Fitting a nanobody to the strands and loops of a DUF1488 protein

This site on a DUF1488 domain-containing protein posed a problem of mixed chemistry. Its strands put nonpolar residues among charged and polar ones, with a proline-containing loop nearby. A binder has to cover the greasy parts of such a surface without leaving buried polar groups short of partners.

Target sequence: MPLTSGRFIGHEQDRGIIQFSMHDGAKEIPCAISTSAMDDLERGPQTRPEHREAQFTRLRDRIETRAASKYSACEFEGTPPGIVLRSIDFRG

Starting nanobody (VHH): QLQLQESGPGLVKPSETLSLTCTVSGGRIIDYKYVWGWIRQPPGKGLEWIGHIFPSGSTLYNPSLENRVTISVDTSKNQFSLKLSSVTAADTAVYYCARTPYIGFEIDHRGQGTLVTVSS

A model of the two together, with the target as the first chain:
């Protein structure tokens, strides 16, 4: 089953990540994307912290599509296991 | 100040269900930024992740244990619990309840631990 959208959880500045959820049916899958990956996707200067949620919203379809592909490939990280996206995940 | 305290029987007979409760004080388990979970350390071995529960009620379990484990939450008591069914001597361990960031690699708070011995 492909992942479905979840929600924006928050910006953790110390680790430079945006936390968001996705779902595999009833199962919540924790996800993150690095803020540098989001800046790279927009090819812009470093986004200010207060604009990170809006940035995530603009990029959401690309972010969630890539998270779903890593989930299908079982590319989990951490404890609890989750999906972490970085700039390398979007290099074509 | 956030504190986590494990409670439950220290001795469980083989084939029965191990049942522990974690009481959280100084914080709320419905805080969406955190997940709540259980880990254990068998004697002389490393830490083993058992599972976690999200504030939403969703759970994720260690695949090696998922057939026997249930983690649940009681928001009115600010508690979460572990049930591990059909225990054997291999389940003897120190059990810890823990808080971790929503997606993270480190536990940021855990209890002092409680030894559970599985023995006749």
């Amino acid at each position: 089953m492909p992942l479905t959208s979840g929600r924006f959880i928050g910006h953790e500045q110390d680790r430079g990540i945006i936390q968001f959820s996705m779902h595999d049916g009833a199962k919540e899958i924790p996800c993150a994307i690095s803020t540098s990956a989001m800046d790279d996707l927009e090819r812009g200067p470093q986004t200010r912290p207060e604009h990170r949620e809006a940035q995530f919203t603009r990029l959401r379809d690309r972010i969630e599509t890539r998270a779903a592909s890593k989930y299908s490939a079982c590319e989990f990280e951490g404890t609890p296991p989750g999906i972490v996206l970085r700039s390398i995940d979007f290099r074509g | 100040q956030l504190q986590l305290q494990e409670s439950g029987p220290g001795l469980v007979k083989p084939s029965e269900t191990l049942s522990l409760t974690c009481t959280v004080s100084g914080g709320r388990i419905i805080d969406y930024k955190y997940v709540w979970g259980w880990i254990r350390q068998p004697p002389g071995k490393g830490l083993e992740w058992i599972g976690h529960i999200f504030p939403s009620g969703s759970t994720l379990y260690n695949p090696s244990l998922e057939n026997r484990v249930t983690i649940s939450v009681d928001t009115s008591k600010n508690q979460f619990s572990l049930k591990l069914s059909s225990v054997t001597a291999a389940d003897t361990a120190v059990y810890y309840c823990a808080r971790t960031p929503y997606i993270g690699f480190e536990i940021d708070h855990r209890g002092q631990g409680t030894l559970v011995t599985v023995s006749s």

All structures and outcomes here were predicted by computation, and none was checked in an experiment. Residues are numbered sequentially along each chain, not by an antibody scheme. Each step mutated the best nanobody so far, called the baseline. The starting design could not be placed on the target with confidence.

The first step combined S56T in CDR2 with Y102L in CDR3, and it scored below the starting design. Neither version had a dependable binding mode, so contacts could not explain the difference. Both mutations were dropped.

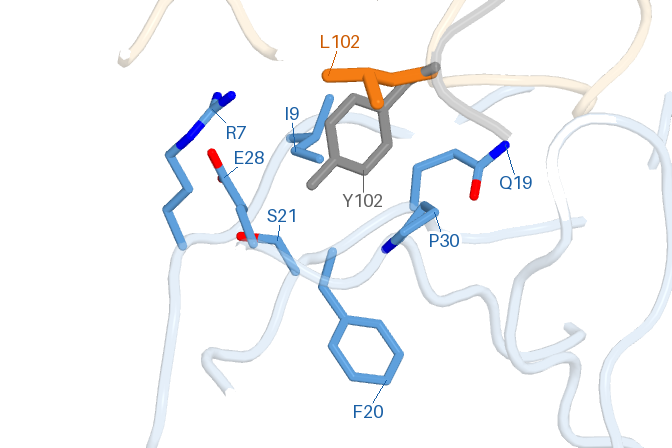
Y102L, with the old side chain gray, the new one orange, and target Arg7, Ile9, Gln19, Ser21, Glu28 and Pro30 blue. Only one of the repeated predictions is pictured each time, with dashes for its possible hydrogen bonds; the discussion ignores those that don't recur across predictions.

Next came L60I in CDR2 and I103V in CDR3, and predicted affinity rose. A defined complex emerged, with binder Val103 against target Pro30, Cys31 and Ala32 and its backbone hydrogen-bonded to target Arg15. Binder Ile60 only grazed the target's loop at Pro80 and Pro81. The shorter valine may have fitted the strand better, although neither mutation was tested alone. The pair became the baseline.

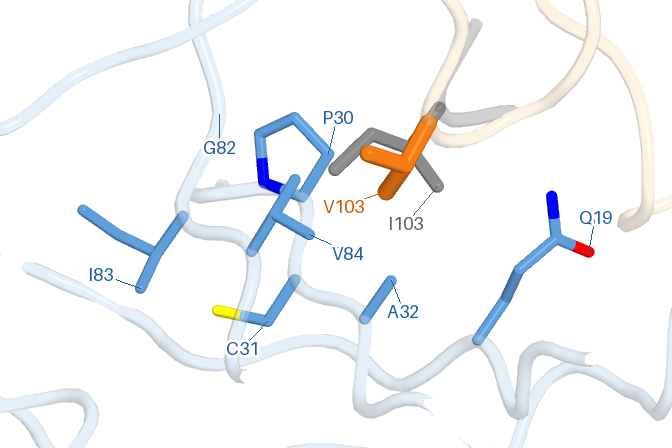
I103V beside target Gln19, Pro30, Cys31, Ala32 and Val84.

S56Y alone left predicted affinity about the same. Binder Ser56 had hydrogen-bonded to target Glu28, whereas tyrosine found no lasting partner. The nanobody shifted, its Lys33 forming a salt bridge with target Asp14 and its Val35 and Trp49 meeting target Pro80. Meanwhile, binder Phe54 left target Glu28, and binder Tyr102 left target Ile9 and Ser21. Gains and losses apparently cancelled, and serine stayed.

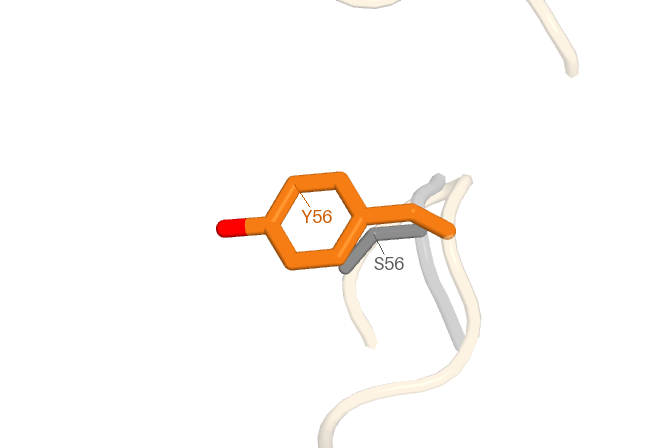
S56Y, with the old binder laid onto the new pose.

With Y102I and F105D, both in CDR3, the design scored far below the baseline. Binder Tyr102 had lain against target Ile9, Gln19, Ser21, Glu28 and Pro30, with a hydrogen bond to that glutamate, while binder Phe105 had rested on target Glu77. The variant had no reliable placement. Isoleucine offers neither a broad ring nor a hydroxyl, a plausible cause that could not be separated from the second mutation.

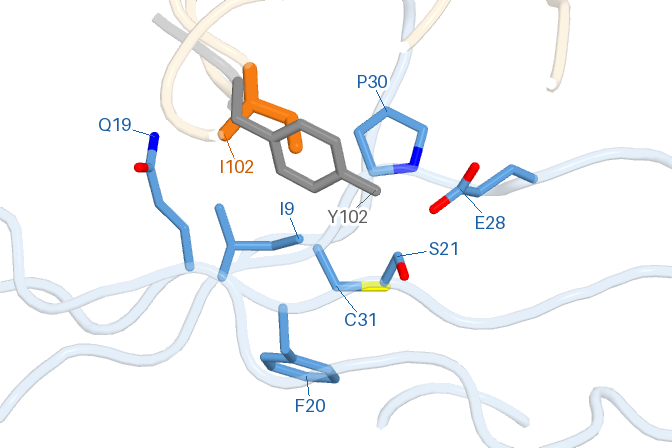
Y102I among target Ile9, Gln19, Ser21, Glu28 and Pro30.

Pairing Y32N in CDR1 with Y102A was expected to hurt badly. Binder Tyr32 and Tyr102 had both covered target Ile9, and without them the model found no convincing complex. A small amide and a methyl group probably supplied too little surface for that nonpolar spot.

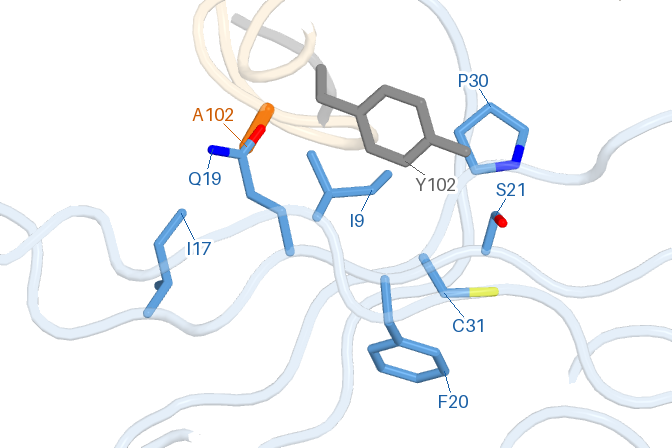
Y102A near target Ile9, Ile17, Gln19, Ser21 and Pro30.

The next step brought together H52Y in CDR2 with Y102A and G104Q in CDR3, and predicted affinity fell steeply. Binder His52 had leaned on target Thr79 and Pro80, and binder Gly104 had shared a backbone-to-backbone hydrogen bond with that threonine. The docking became uncertain. Larger residues may have crowded the target's loop just as alanine removed the ring from its strands.

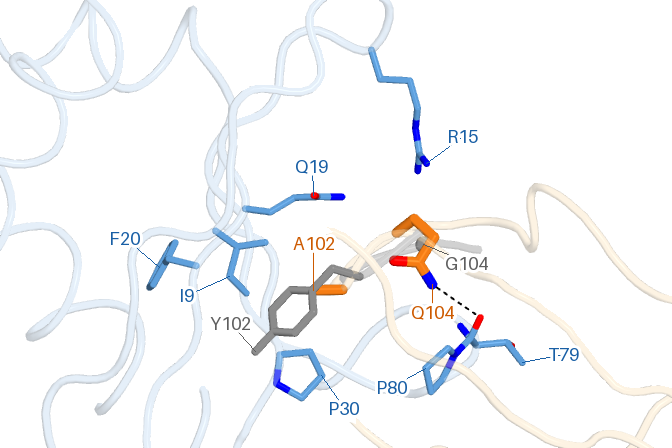
Y102A and G104Q with target Ile9, Arg15, Gln19, Pro30, Thr79 and Pro80.

A variant carrying K33R in CDR1, I60F in CDR2 and P101V in CDR3 was predicted to bind more tightly. Binder Arg33 settled against target Ile9, which lysine had only brushed. Binder Phe60 likewise made fuller contact with target Pro80 and Pro81, consistent with the way aromatic faces stack on proline rings. Binder position 101 remained peripheral. Elsewhere, binder Tyr32 reached target Arg7 and binder Ser58 reached target Glu28, though the backbone bond from binder Gly104 was lost. The credit could not be divided, and all three mutations entered the baseline.

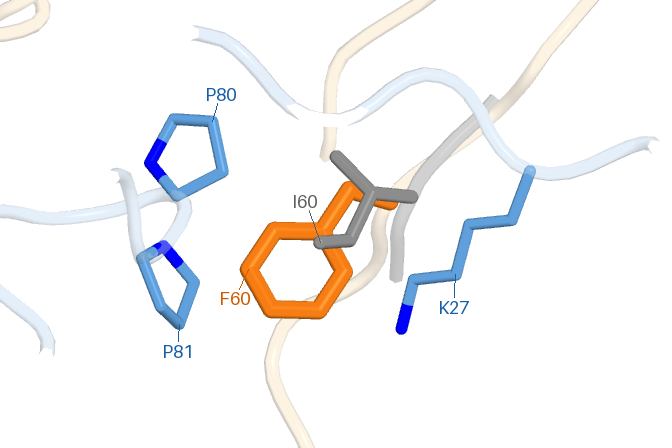
I60F beside target Lys27, Pro80 and Pro81.

After Y32D, R33I and Y102R, the modelled interface deteriorated severely. All three original side chains had touched target Ile9, and the variant had no trustworthy orientation. Putting charges in place of two rings around a hydrophobic residue was a likely problem, even with target Arg7 available to the aspartate.

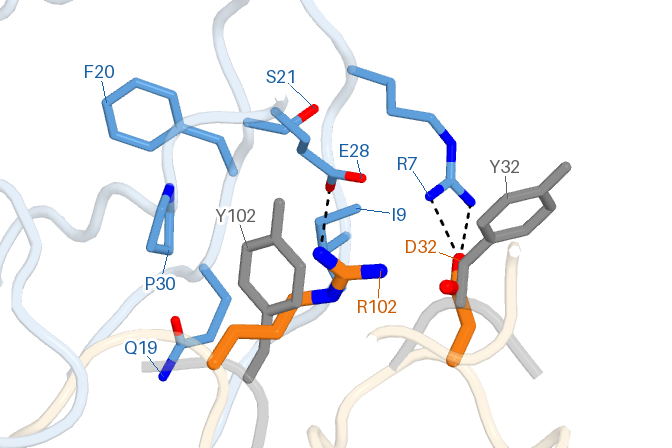
Y102R and Y32D with target Arg7, Ile9, Gln19, Glu28 and Pro30.

F54Y in CDR2, together with G104R, scored far below the baseline. Binder Phe54 had sat against target Glu28 and Pro30, while binder Gly104 lay at the edge of target Arg15. No clear complex remained. The new arginine may have brought unwelcome bulk and like charge, or the added hydroxyl may have lacked a partner.

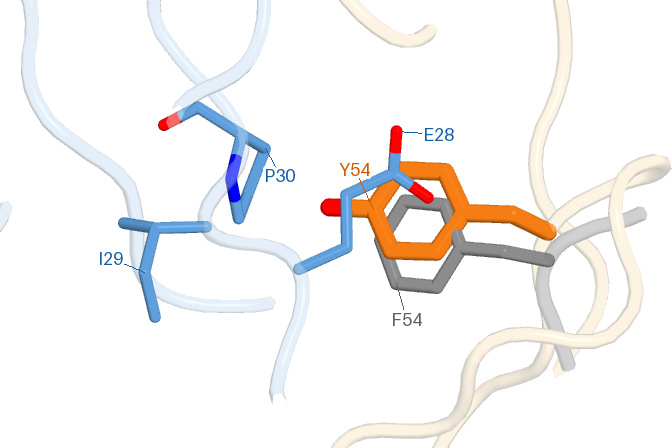
F54Y beside target Glu28, Ile29 and Pro30.

Combining F60L with Y102F made predicted affinity fall sharply. The first mutation removed the ring facing target Pro80 and Pro81, and the second removed the hydroxyl available to target Glu28. Both look conservative, yet the nanobody could no longer be placed reliably. Because they came together, this did not establish that the hydroxyl was essential.

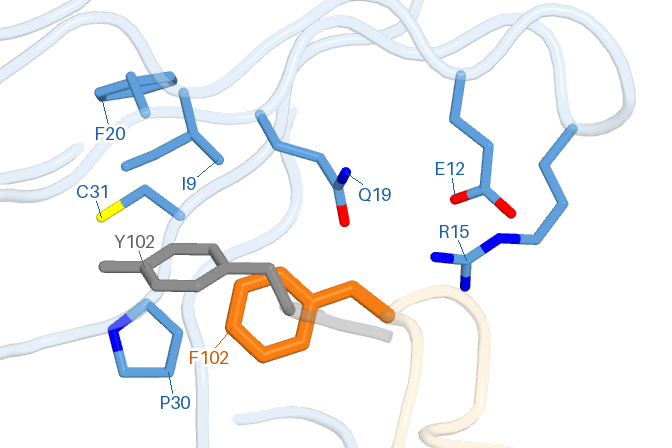
Y102F laid onto the earlier design's pose, near target Ile9, Arg15, Gln19 and Pro30.

S56Y returned alongside G104L, and the pair was predicted to bind much more weakly. The baseline's bond from binder Ser56 to target Glu28 and light touch of binder Gly104 on target Arg15 gave way to an unresolved arrangement. Since S56Y had been neutral on an earlier baseline, the bulk of leucine was the likelier culprit.

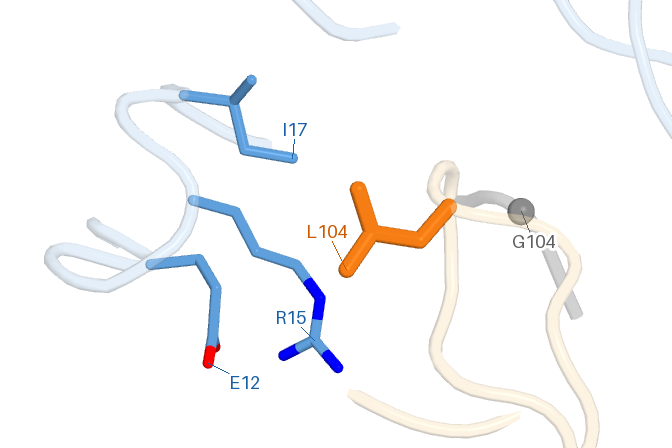
G104L near target Glu12, Arg15 and Ile17.

G104A by itself scored far below the baseline. The complex stayed defined, with alanine skimming target Arg15, as glycine had, and also target Gly78 and Thr79. Those faint contacts did not explain so large a loss. The cost of a single methyl group suggested that CDR3 needed a backbone shape or close approach that glycine allows.

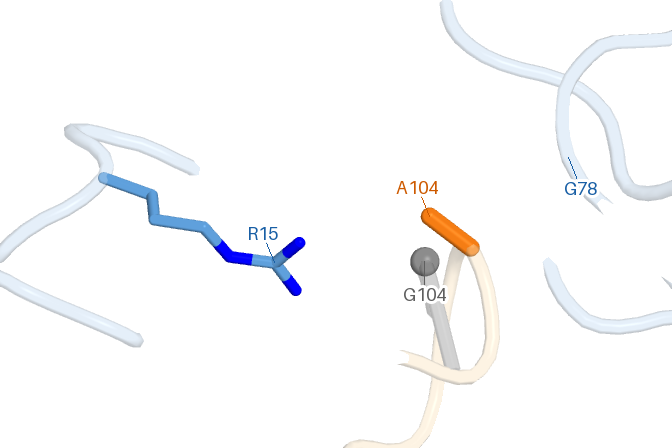
G104A beside target Arg15 and Gly78.

Y102L, now on its own, was expected to hurt greatly. The tyrosine's spread across target Ile9, Gln19, Ser21, Glu28 and Pro30 was replaced by no dependable interface. This isolated binder position 102 and implied that hydrophobicity was insufficient there. The mixed patch seemed to favor a flat ring, a polar tip, or both.

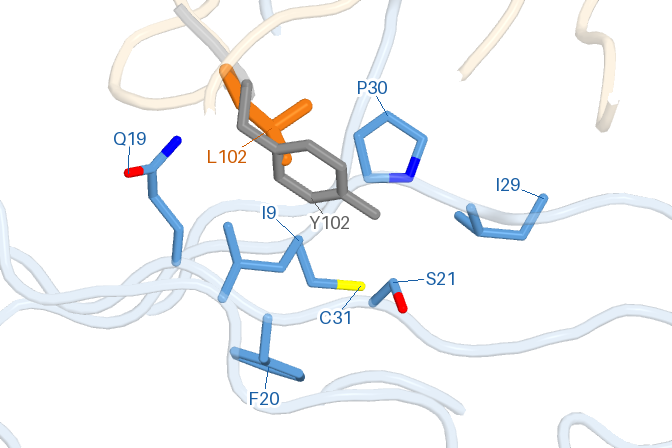
Y102L among target Ile9, Gln19, Ser21, Ile29 and Pro30.

With Y32R, Y102A and F105I, the modelled interface deteriorated drastically. The binder gave up rings that had touched target Arg7, Ile9 and Thr79, among others, and its position became uncertain. Losing binder Tyr102 might have been enough, and an arginine near target Arg7 could have added repulsion.

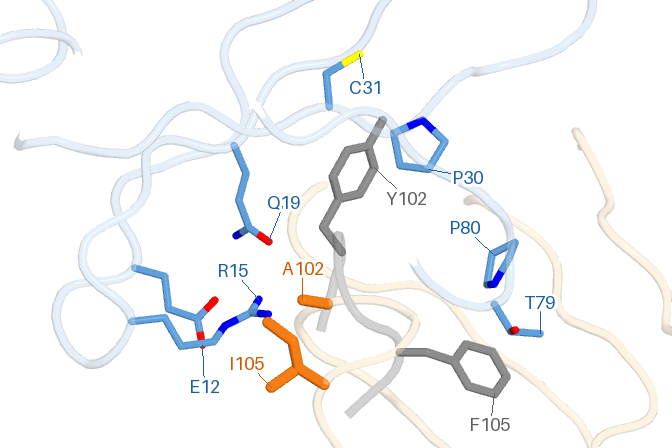
Y102A and F105I laid onto the earlier design's pose, with target Arg15, Gln19, Pro30, Thr79 and Pro80.

The single CDR3 mutation F105E followed, and predicted affinity rose substantially. Phenylalanine had pressed against target Thr79, whereas glutamate hardly touched it and formed no salt bridge with the target. The gains appeared elsewhere: binder Gly104 recovered its backbone hydrogen bond with target Thr79, and binder Phe54 reached target Pro80. Removing the ring may have let the target's loop settle closer. Glu105 joined the nanobody baseline.

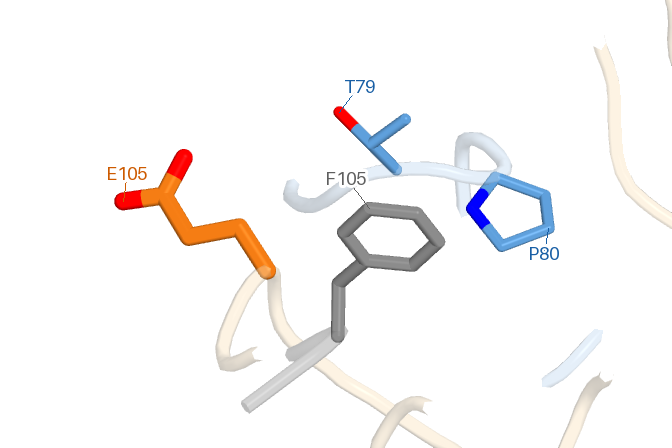
F105E beside target Thr79 and Pro80.

A step with Y32M, S58G and Y102N scored far below this baseline. Binder Tyr32 had rested on target Arg7, binder Ser58 in CDR2 had hydrogen-bonded to the backbone of target Glu28, and binder Tyr102 had bonded to the same residue. No credible docking survived. Asparagine is polar but was probably too short to stand in for tyrosine, though any of the three mutations could have contributed.

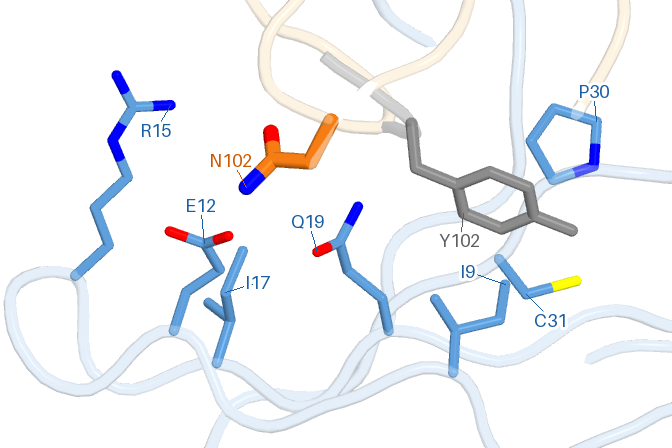
Y102N near target Ile9, Glu12, Arg15, Gln19 and Pro30.

Y32S plus V103A was predicted to bind far more weakly. Binder Val103 had covered target Pro30, Cys31 and Ala32 while its backbone bonded to target Arg15 and Gln19. The variant lacked a settled binding mode. Alanine may have underfilled that spot, while serine offered target Arg7 no aromatic face.

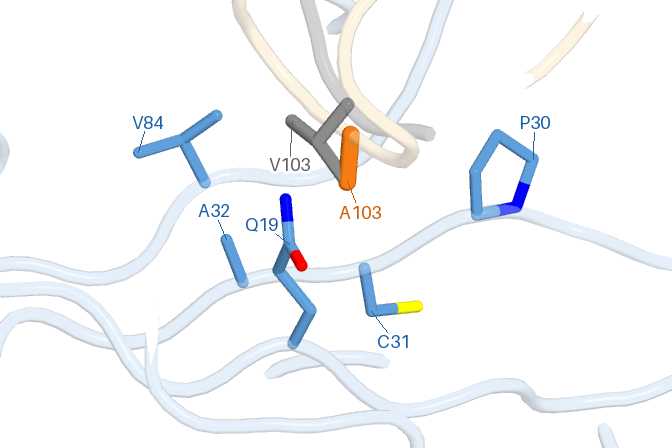
V103A with target Gln19, Pro30, Cys31, Ala32 and Val84.

With S56K and V103L, predicted affinity fell. Binder Leu103 kept valine's packing partners and added target Gly82 and Val84, but lost the backbone hydrogen bonds. Binder Lys56 gave up serine's bond to target Glu28 and merely grazed target Arg7. As the nanobody shifted, its Tyr32 moved from target Arg7 to Ile9, Gly10 and His11, its Arg33 left target Ile9, and its Phe54 left target Glu28. The new contacts apparently did not repay those losses, and the baseline stood.

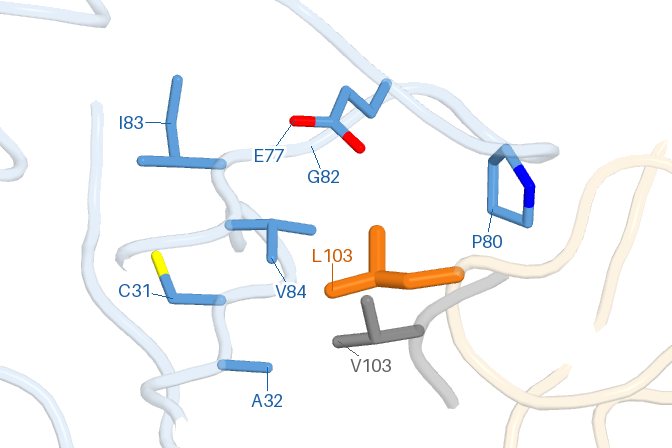
V103L near target Cys31, Ala32, Pro80, Gly82 and Val84.

Together, F54V, S58Y and V103H were expected to hurt severely. They removed the ring touching target Glu28, Pro30 and Pro80, enlarged a serine bonded to the target's backbone, and put a polar ring where valine had fitted. With no reliable complex to inspect, poor fit at any of these positions remained possible.

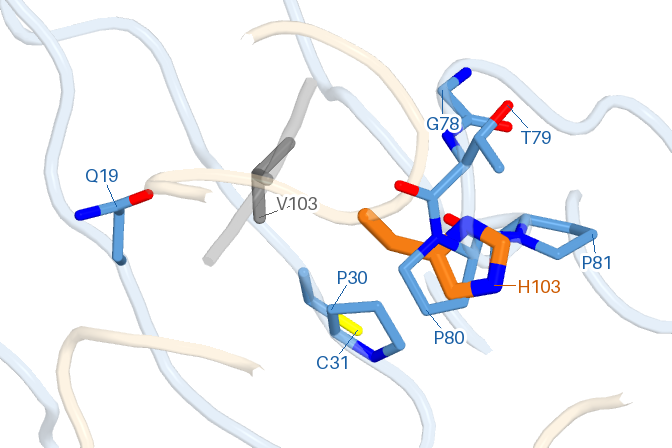
V103H laid onto the earlier design's pose, with target Gln19, Pro30, Cys31, Thr79 and Pro80.

The best design overall was the one reached with F105E, which scored far above the start and had a confidently modelled interface. Relative to the start, it carried K33R, L60F (by way of isoleucine), P101V, I103V and F105E.

Final sequence: QLQLQESGPGLVKPSETLSLTCTVSGGRIIDYRYVWGWIRQPPGKGLEWIGHIFPSGSTFYNPSLENRVTISVDTSKNQFSLKLSSVTAADTAVYYCARTVYVGEEIDHRGQGTLVTVSS

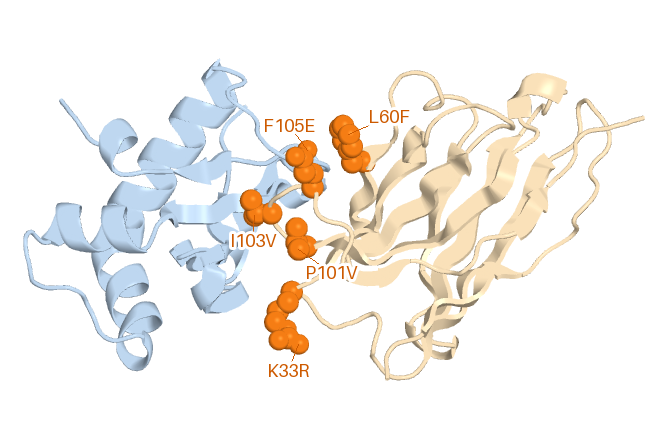
The whole final complex, with the target pale blue, the binder pale orange, and side chains that differ from the start as orange spheres.

For this target, the predictions favored a CDR3 with tyrosine at 102 to span target Ile9, Gln19, Glu28 and Pro30, a compact valine at 103 against target Pro30 to Ala32, and glycine at 104 to meet the backbone of target Thr79. At binder position 105, glutamate was preferred to phenylalanine despite making less contact. Single mutations supported the choices at 102, 104 and 105, while the case for valine rested on combinations.

Around that core, the favored design surrounded target Thr79 to Pro81 with binder Val35, Trp49, His52, Phe54 and Phe60, mostly aromatic side chains. Binder Tyr32 and Arg33 covered target Arg7 and Ile9. Small polar CDR2 residues hydrogen-bonded along target Lys27 and Glu28, although binder Ser56 was replaceable on one baseline. The predictions argued against replacing binder Tyr102 or adding a side chain at 104 and, less firmly, against resizing 103, removing the surrounding rings, or trading backbone hydrogen bonds for extra packing.